# Designing a minibinder for a Pantoea eucalypti DUF6388 family protein

The target is a DUF6388 family protein from Pantoea eucalypti: MTKKELNYIELGIEEFKKHHPSLVEGLASRAKNEADSLGLGVQEYHEHLILNAYTDKLSKEGIQNILEYHVTKYEKNPVRAREVITEYHKGQADALGMSWEEYKILNRF

The starting binder is: MEKYYEKLKEYYYNIIKNSNLSPEIIKFAKSLIDKEFDIAKKKELKLQELANKIEMIAVFPYLAEKRKQ

Modelled complex:
């Protein structure tokens, strides 16, 4: 994953935080109580708990590809959106040591 | 399929390992990745289902780096 791809996901996380302030605050209290026993910074653990909650929400909504969902939602230019999604998949193929043709067959792309 | 699980694991390990995170957070993130791979093997998850779970773990180091700047 690239910084560009992570920026799209970050937009989704920030929107989730804005729409769920009571949840975010409750997770901050949990992080304050738990982080020390895990050997973690409070702010870092809080962010992890938020990411877990957001991941669970996306799973319950039936999101099949998190990156494609975020690019489609936040990239207003559809040509650019398709380019970002294609680059993501080519990057995954490379990381897996898979040819582009093999990747397309396995993932029905 | 199992060879691709190991390659995904190595890919995300390298992202976490090469981050500016503390050793404690790296260890925690790697343990989360291990847990997800064990679940995926047991349930025979598709590669994309596993990638979805692991990608959110990889977002964690990125956000931590950004907040330090």
């Amino acid at each position: 994953m690239t910084k560009k791809e992570l920026n799209y996901i970050e937009l989704g996380i920030e929107e989730f935080k804005k729409h769920h302030p009571s949840l975010v605050e409750g997770l901050a209290s949990r992080a304050k109580n738990e982080a020390d026993s895990l050997g973690l910074g409070v702010q870092e653990y809080h962010e992890h708990l938020i990411l877990n909650a957001y991941t669970d929400k996306l799973s319950k909504e039936g999101i099949q590809n998190i990156l494609e969902y975020h690019v489609t939602k936040y990239e207003k230019n559809p040509v650019r959106a398709r380019e970002v999604i294609t680059e993501y998949h080519k990057g995954q193929a490379d990381a897996l040591g898979m040819s582009w043709e093999e990747y397309k067959i396995l993932n029905r792309f | 399929m199992e060879k691709y699980y190991e390659k995904l694991k190595e890919y995300y390990y390298n992202i976490i390992k090469n981050s500016n995170l503390s050793p404690e957070i790296i260890k925690f993130a790697k343990s989360l990745i291990d847990k997800e791979f064990d679940i995926a093997k047991k349930k025979e998850l598709k590669l994309q289902e596993l990638a979805n779970k692991i990608e959110m773990i990889a977002v964690f180091p990125y956000l931590a780096e950004k907040r330090k700047q």

Every structure and outcome here comes from comparing computed models, and none is measured.

## The third helix and its neighbours

What is the expected binding outcome of the binder mutations Q48V and F60L?

Result: Probably much improved binding, so this mutant becomes the incumbent, the design to beat. In the third helix, Q48 hydrogen-bonds to target N65 and Y88, whereas V48 rests against target Y88, H89 and N107. F60 lies against target E44, H48 and L51, while the smaller L60 meets target L6. The binder also shifts, and neither mutation can be credited alone.

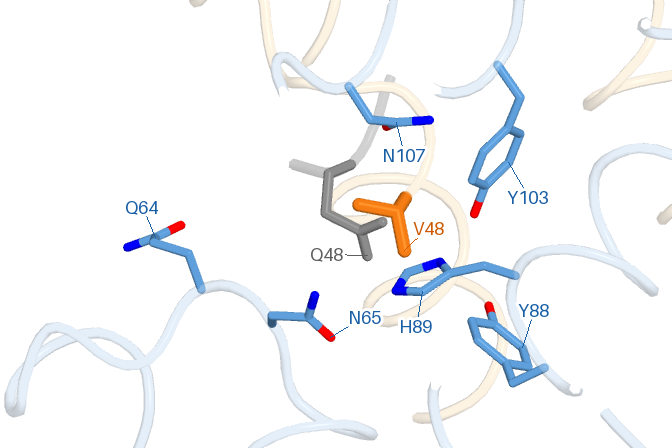
Q48V with target Q64, N65, Y88, H89, Y103 and N107, showing the old side chain gray, the new orange and target residues blue. Each close-up shows one of several predicted models, with close polar atoms joined by dashes; a bond that most other predictions lack is treated as absent in the text.

True or false: would Y11K with R67Q cost the binder some binding?

Result: True, the predicted loss is large. In the first helix, K11 keeps tyrosine's contact with target A95 and trades target L96 for a hydrogen bond to target Q92. In the third, neutral Q67 cannot replace arginine's salt bridges to target E10 and E47, which may explain the drop.

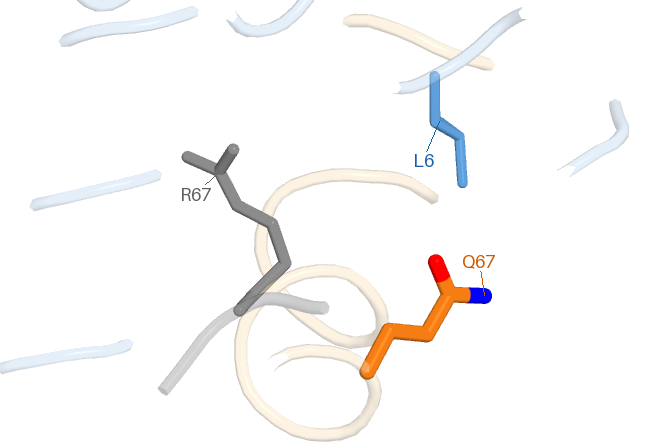
R67Q near target L6, with the old binder overlaid on the new pose.

What do N52I, E55F and L63I do to the strength of the complex?

Result: They are predicted to weaken it. I52 and F55 add nonpolar contacts, with target I9 and L6 among others, and position 63 stays unengaged. But isoleucine cannot make N52's hydrogen bonds to target Y88 and the backbone of target I66 and L67. Extra packing may not repay that loss.

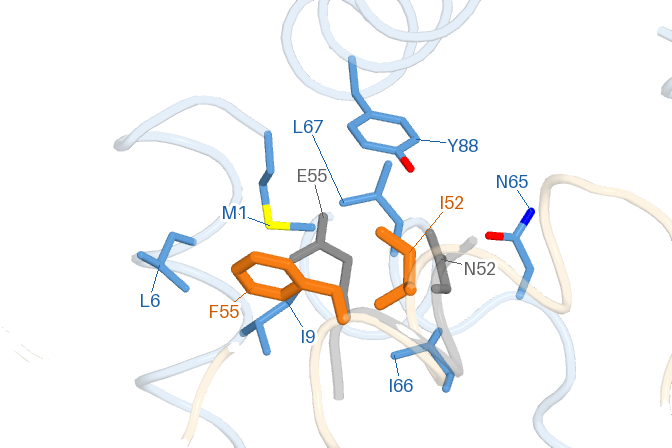
N52I and E55F with target M1, L6, I9, N65, I66, L67 and Y88.

Does the L63I and R67Q mutant gain or lose affinity against the incumbent?

Result: It loses predicted affinity. Neither leucine nor isoleucine at 63 holds a lasting contact, so the visible change is at 67, where glutamine gives up the salt bridges to target E10 and E47 and finds no steady partner.

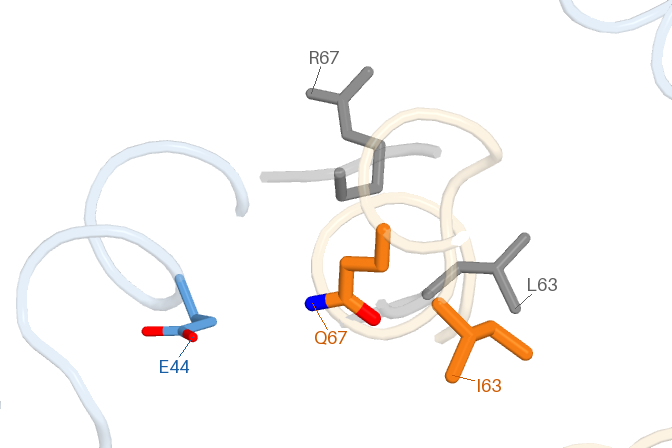
R67Q and L63I near target E44, with the old binder overlaid on the new pose.

Do M1E and L47Y leave binding unchanged?

Result: No, modelled binding goes down. The binder's first residue touches target L106 either way. At the start of the third helix, L47 sits against target L96 and M98, while the larger Y47 meets target L106 instead. Leucine may fit this nonpolar patch better.

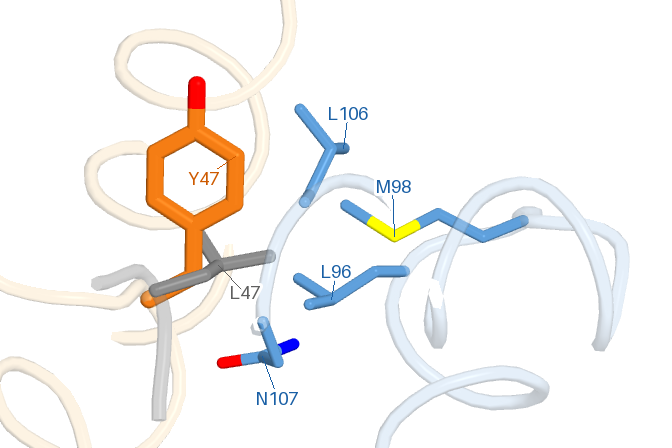
L47Y with target L96, M98, L106 and N107.

With E65V and R67F, does binding drop?

Result: Yes, it is predicted to drop. V65 touches target E47, where glutamate had no steady partner, and F67 lies on target L6. These contacts apparently fail to make up for arginine's lost pairing with the target's acidic residues.

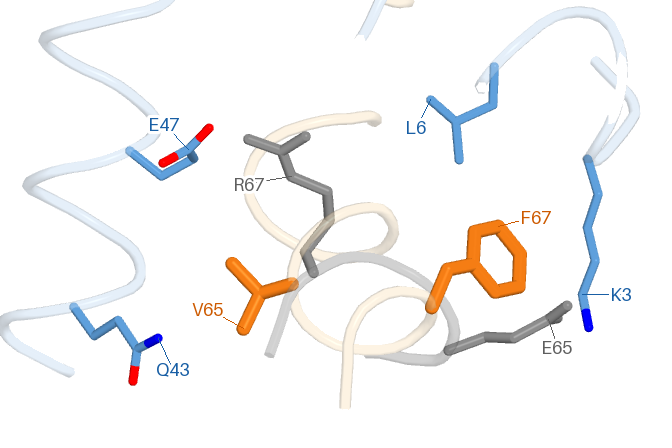
R67F and E65V with target K3, L6, Q43 and E47, the old binder overlaid on the new pose.

## The second helix and the loop after it

What is the expected binding outcome of F28Y with E49D?

Result: Probably unchanged binding, and the incumbent stays. In the second helix, Y28 keeps phenylalanine's contact with target L40 but not target H48. In the third, the shorter D49 still reaches target Q64. These conservative changes seem tolerated together.

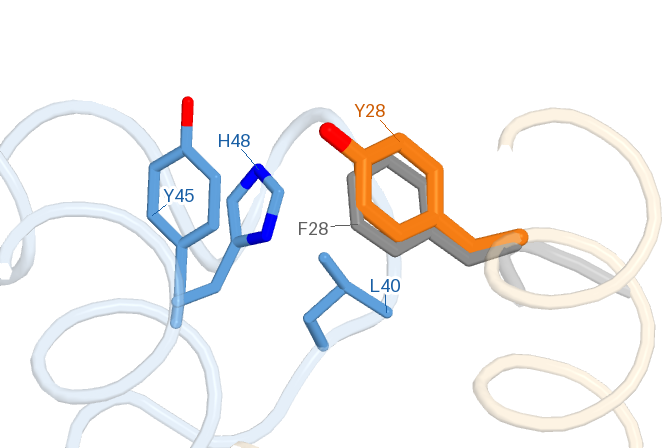
F28Y with target L40, Y45 and H48.

True or false: would K46E with R67F cost the binder some binding?

Result: True, predicted binding falls sharply. In the loop, K46 lies along target N107 and R108; E46 holds neither, although its charge might seem to suit an arginine. F67 again forfeits the salt bridges, and binder L47 and V48 lose contacts too, suggesting a wider loosening.

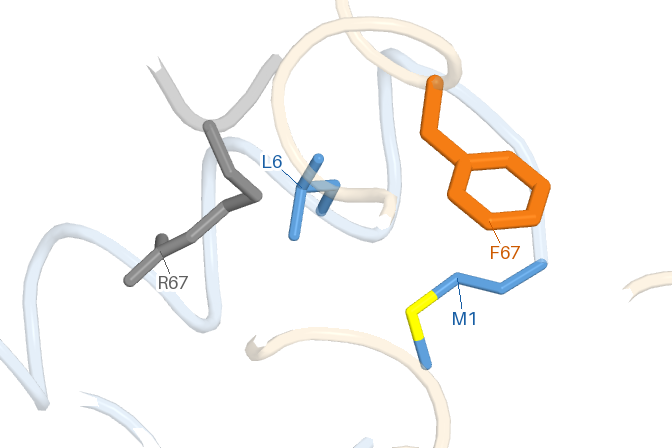
R67F near target M1 and L6, with the old binder overlaid on the new pose.

## The first and third helices

What do Y11V and E55Y do to the strength of the complex?

Result: They weaken the modelled complex. The small V11 only grazes target A95, where tyrosine covered A95 and L96. Y55 extends beyond target M1 to I9 and I66, but the binder shifts and its L47 leaves target L96 and M98. Poorer coverage of that patch is a plausible cause.

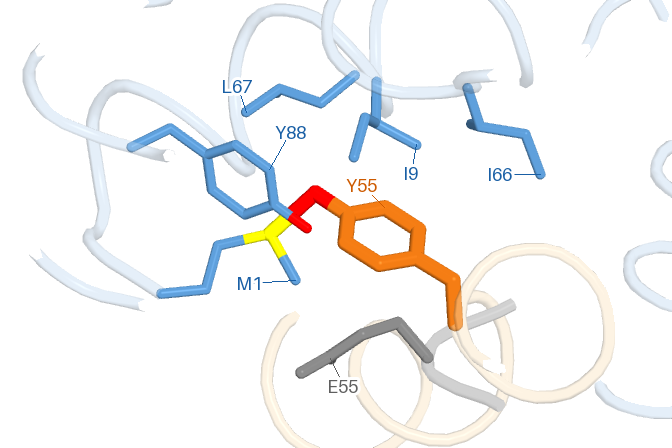
E55Y with target M1, I9, I66, L67 and Y88.

Does the Y4L and K46T mutant gain or lose affinity against the incumbent?

Result: It is predicted to lose a great deal. In the first helix, Y4 packs against target M98, E102 and L106 and hydrogen-bonds to E102; L4 makes only glancing contacts. T46 loses target R108 and scarcely reaches N107. Shortening both side chains may leave this edge poorly supported.

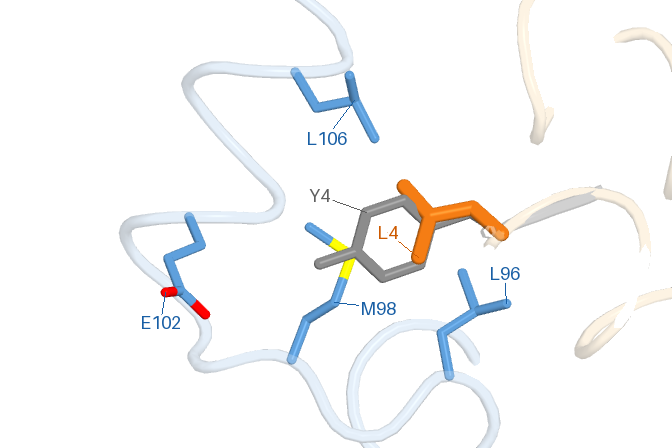
Y4L with target L96, M98, E102 and L106.

Do K42E, E55L and R67Q leave binding unchanged?

Result: No, computed binding goes far down. Position 42, in the second helix, has no steady partner either way, and L55 touches target M1 as glutamate did. Q67 drops the salt bridges, and binder N52 loses its hydrogen bonds, so separate polar anchors appear to fail together.

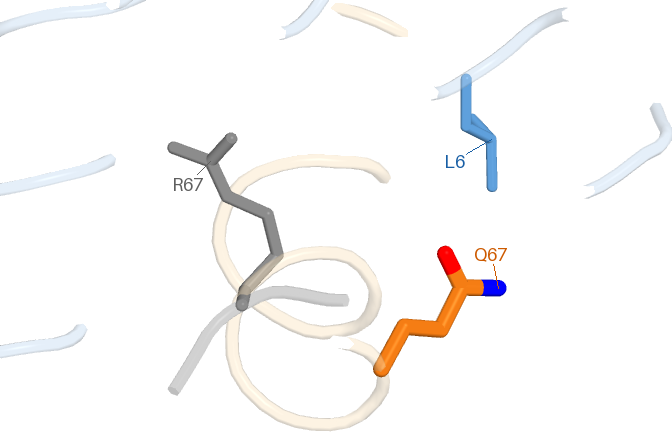
R67Q near target L6, with the old binder overlaid on the new pose.

With Y11K and V48Q, does binding drop?

Result: No, predicted binding climbs, and this mutant becomes the incumbent, retaining F60L. K11 again trades target L96 for a hydrogen bond to Q92. The restored Q48 exchanges valine's packing for hydrogen bonds to target N65 and Y88, which suit its amide. The binder shifts, bringing its S22 and I25 onto target E44. Valine at 48 thus looks dispensable, hinting that F60L mattered earlier.

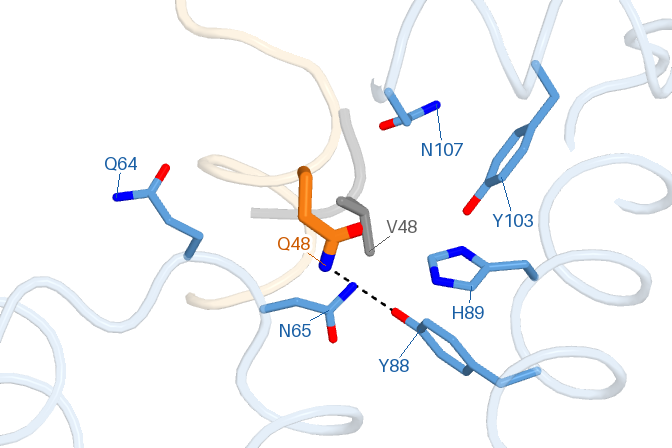
V48Q with target Q64, N65, Y88, H89, Y103 and N107.

## Along the third helix

What is the expected binding outcome of E44K with R67Q?

Result: Probably diminished binding. The binder's loop residue 44 has no steady partner with either charge. In this pose R67 forms a salt bridge with target E47, and Q67 substitutes hydrogen bonds to target Q43 and E47. The contacts do not settle which mutation is costly.

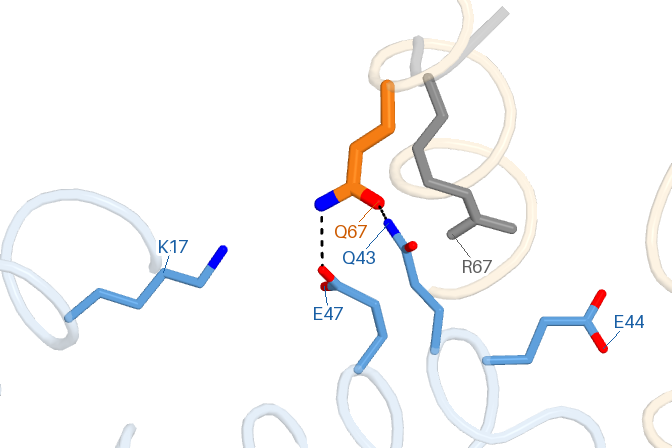
R67Q with target K17, Q43, E44 and E47.

True or false: would M1A with V59E cost the binder some binding?

Result: True, the modelled loss is large. A1 gives up only a faint contact with target L106. V59 rests on target L51, whereas E59 hydrogen-bonds to the backbone of target M1. The binder shifts, and its N52 loses hydrogen bonds to the target backbone. A charge probably suits this nonpolar site badly.

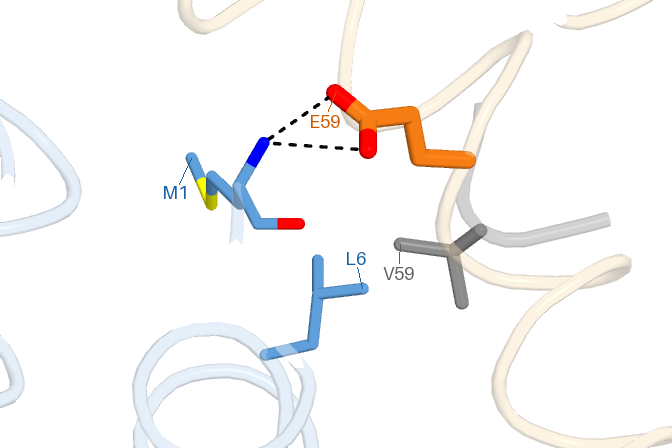
V59E near target M1 and L6, with the old binder overlaid on the new pose.

What do E55L and L63I do to the strength of the complex?

Result: They are expected to weaken it. E55 now hydrogen-bonds to target Y88 and Q92; leucine cannot, though it reaches target I9 and I66. Binder Q48 also loses its bond to target Y88, and position 63 moves from target L51 to E47. The polar network around Y88 may outweigh the added packing.

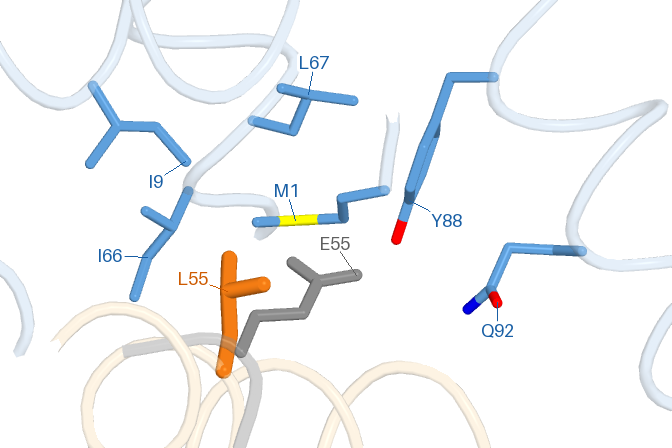
E55L with target M1, I9, I66, L67, Y88 and Q92.

Does the A58V and Y62S mutant gain or lose affinity against the incumbent?

Result: It loses much of its predicted affinity. Position 58 only brushes the target either way. S62 keeps a hydrogen bond to target E10 but lacks the ring that lay against target L6 and E10, suggesting that tyrosine's bulk matters.

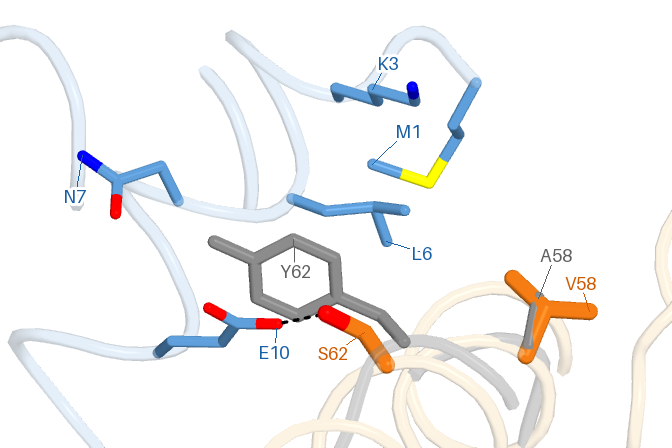
Y62S and A58V with target M1, K3, L6, N7 and E10.

Do F28L and Q48T leave binding unchanged?

Result: No, predicted binding goes down steeply. L28 keeps target Y45 and H48 but loses L40. The shorter T48 meets target N107 in place of glutamine's hydrogen bonds to N65 and Y88. Since valine at 48 did well without those bonds, their loss may not be the whole explanation.

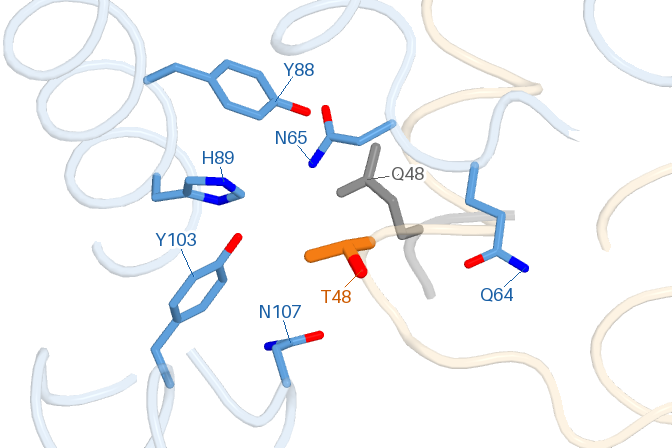
Q48T with target Q64, N65, Y88, H89, Y103 and N107.

With E24K, Y62S and R67Q, does binding drop?

Result: Yes, it drops in the prediction. Position 24, in the second helix, touches target G39 either way. S62 again loses the ring's packing on target L6 and E10, a likely contributor, while Q67 turns the salt bridge with target E47 into a hydrogen bond.

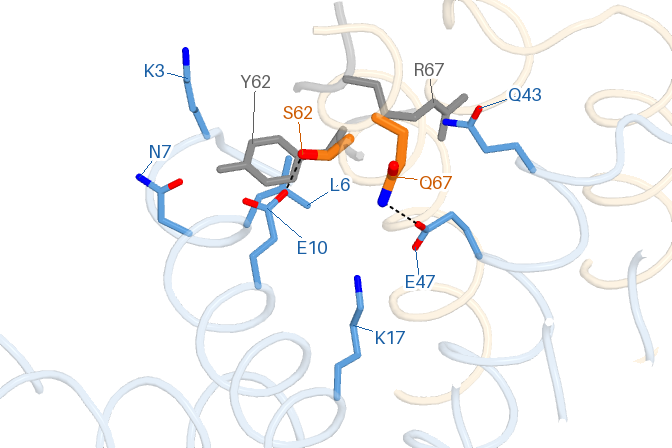
R67Q and Y62S with target K3, L6, N7, E10, K17, Q43 and E47.

What is the expected binding outcome of Y4L, L50Y and R67Q?

Result: Probably improved binding, and this mutant becomes the incumbent. L4 loses the hydrogen bond to target E102 but keeps tyrosine's packing on target L96 and M98. Position 50, in the third helix, has no steady target contact before or after. Q67 replaces its salt bridge with hydrogen bonds to target Q43 and E47, while binder V59 gains target L6 and I9, and binder L63 gains target I13. Y4L and R67Q also appear in weaker mutants, so context seems to matter, and the contacts leave any role for L50Y unexplained.

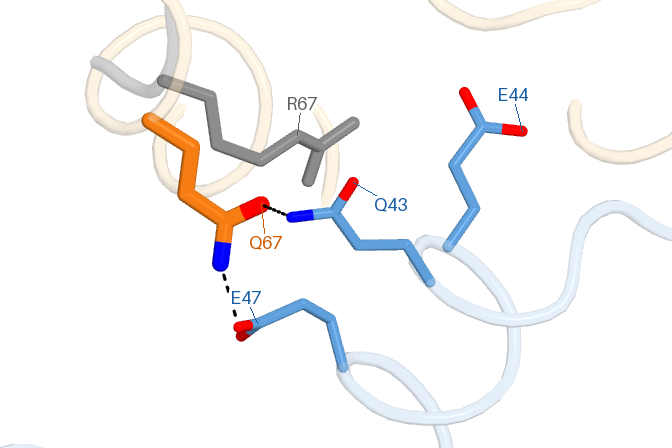
R67Q with target Q43, E44 and E47.

## The whole interface

That last mutant is the best overall, with predicted binding far better than the start. It carries Y4L, Y11K, L50Y, F60L and R67Q: MEKLYEKLKEKYYNIIKNSNLSPEIIKFAKSLIDKEFDIAKKKELKLQEYANKIEMIAVLPYLAEKQKQ

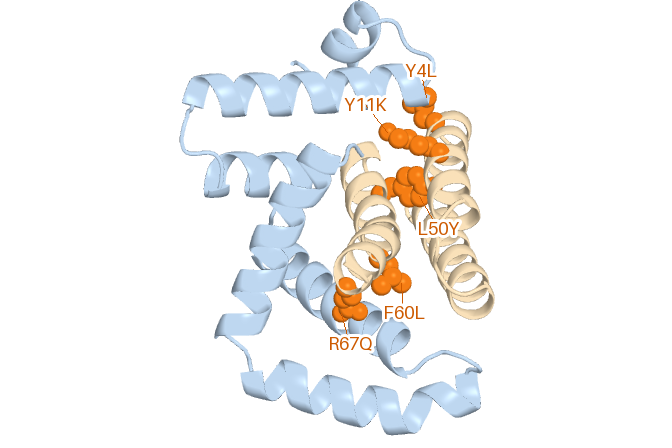
The final complex, target pale blue and binder pale orange, with side chains that differ from the start as orange spheres.

The predictions favor a third helix that combines nonpolar packing with polar anchors. Binder M56, V59 and L63 cover target L6, I9, I13, L51 and I66, with leucine at 60 against target E47 and H48 and tyrosine at 62 against target L6 and E10. Binder Q48, N52 and E55 supply hydrogen bonds to target N65, Y88, Q92 and the backbone of Q64 and I66.

On the flanks, the models favor leucines at binder positions 4, 8 and 47 around target L96, an aromatic ring at 28 by target L40, and arginine or, in the right context, glutamine at 67 facing target E47.

They disfavor mutants with nonpolar replacements at 52 or 55, a negative charge at 59, serine at 62, phenylalanine at 67 or a replaced K46. Each was tried alongside other mutations, so these preferences remain inferences.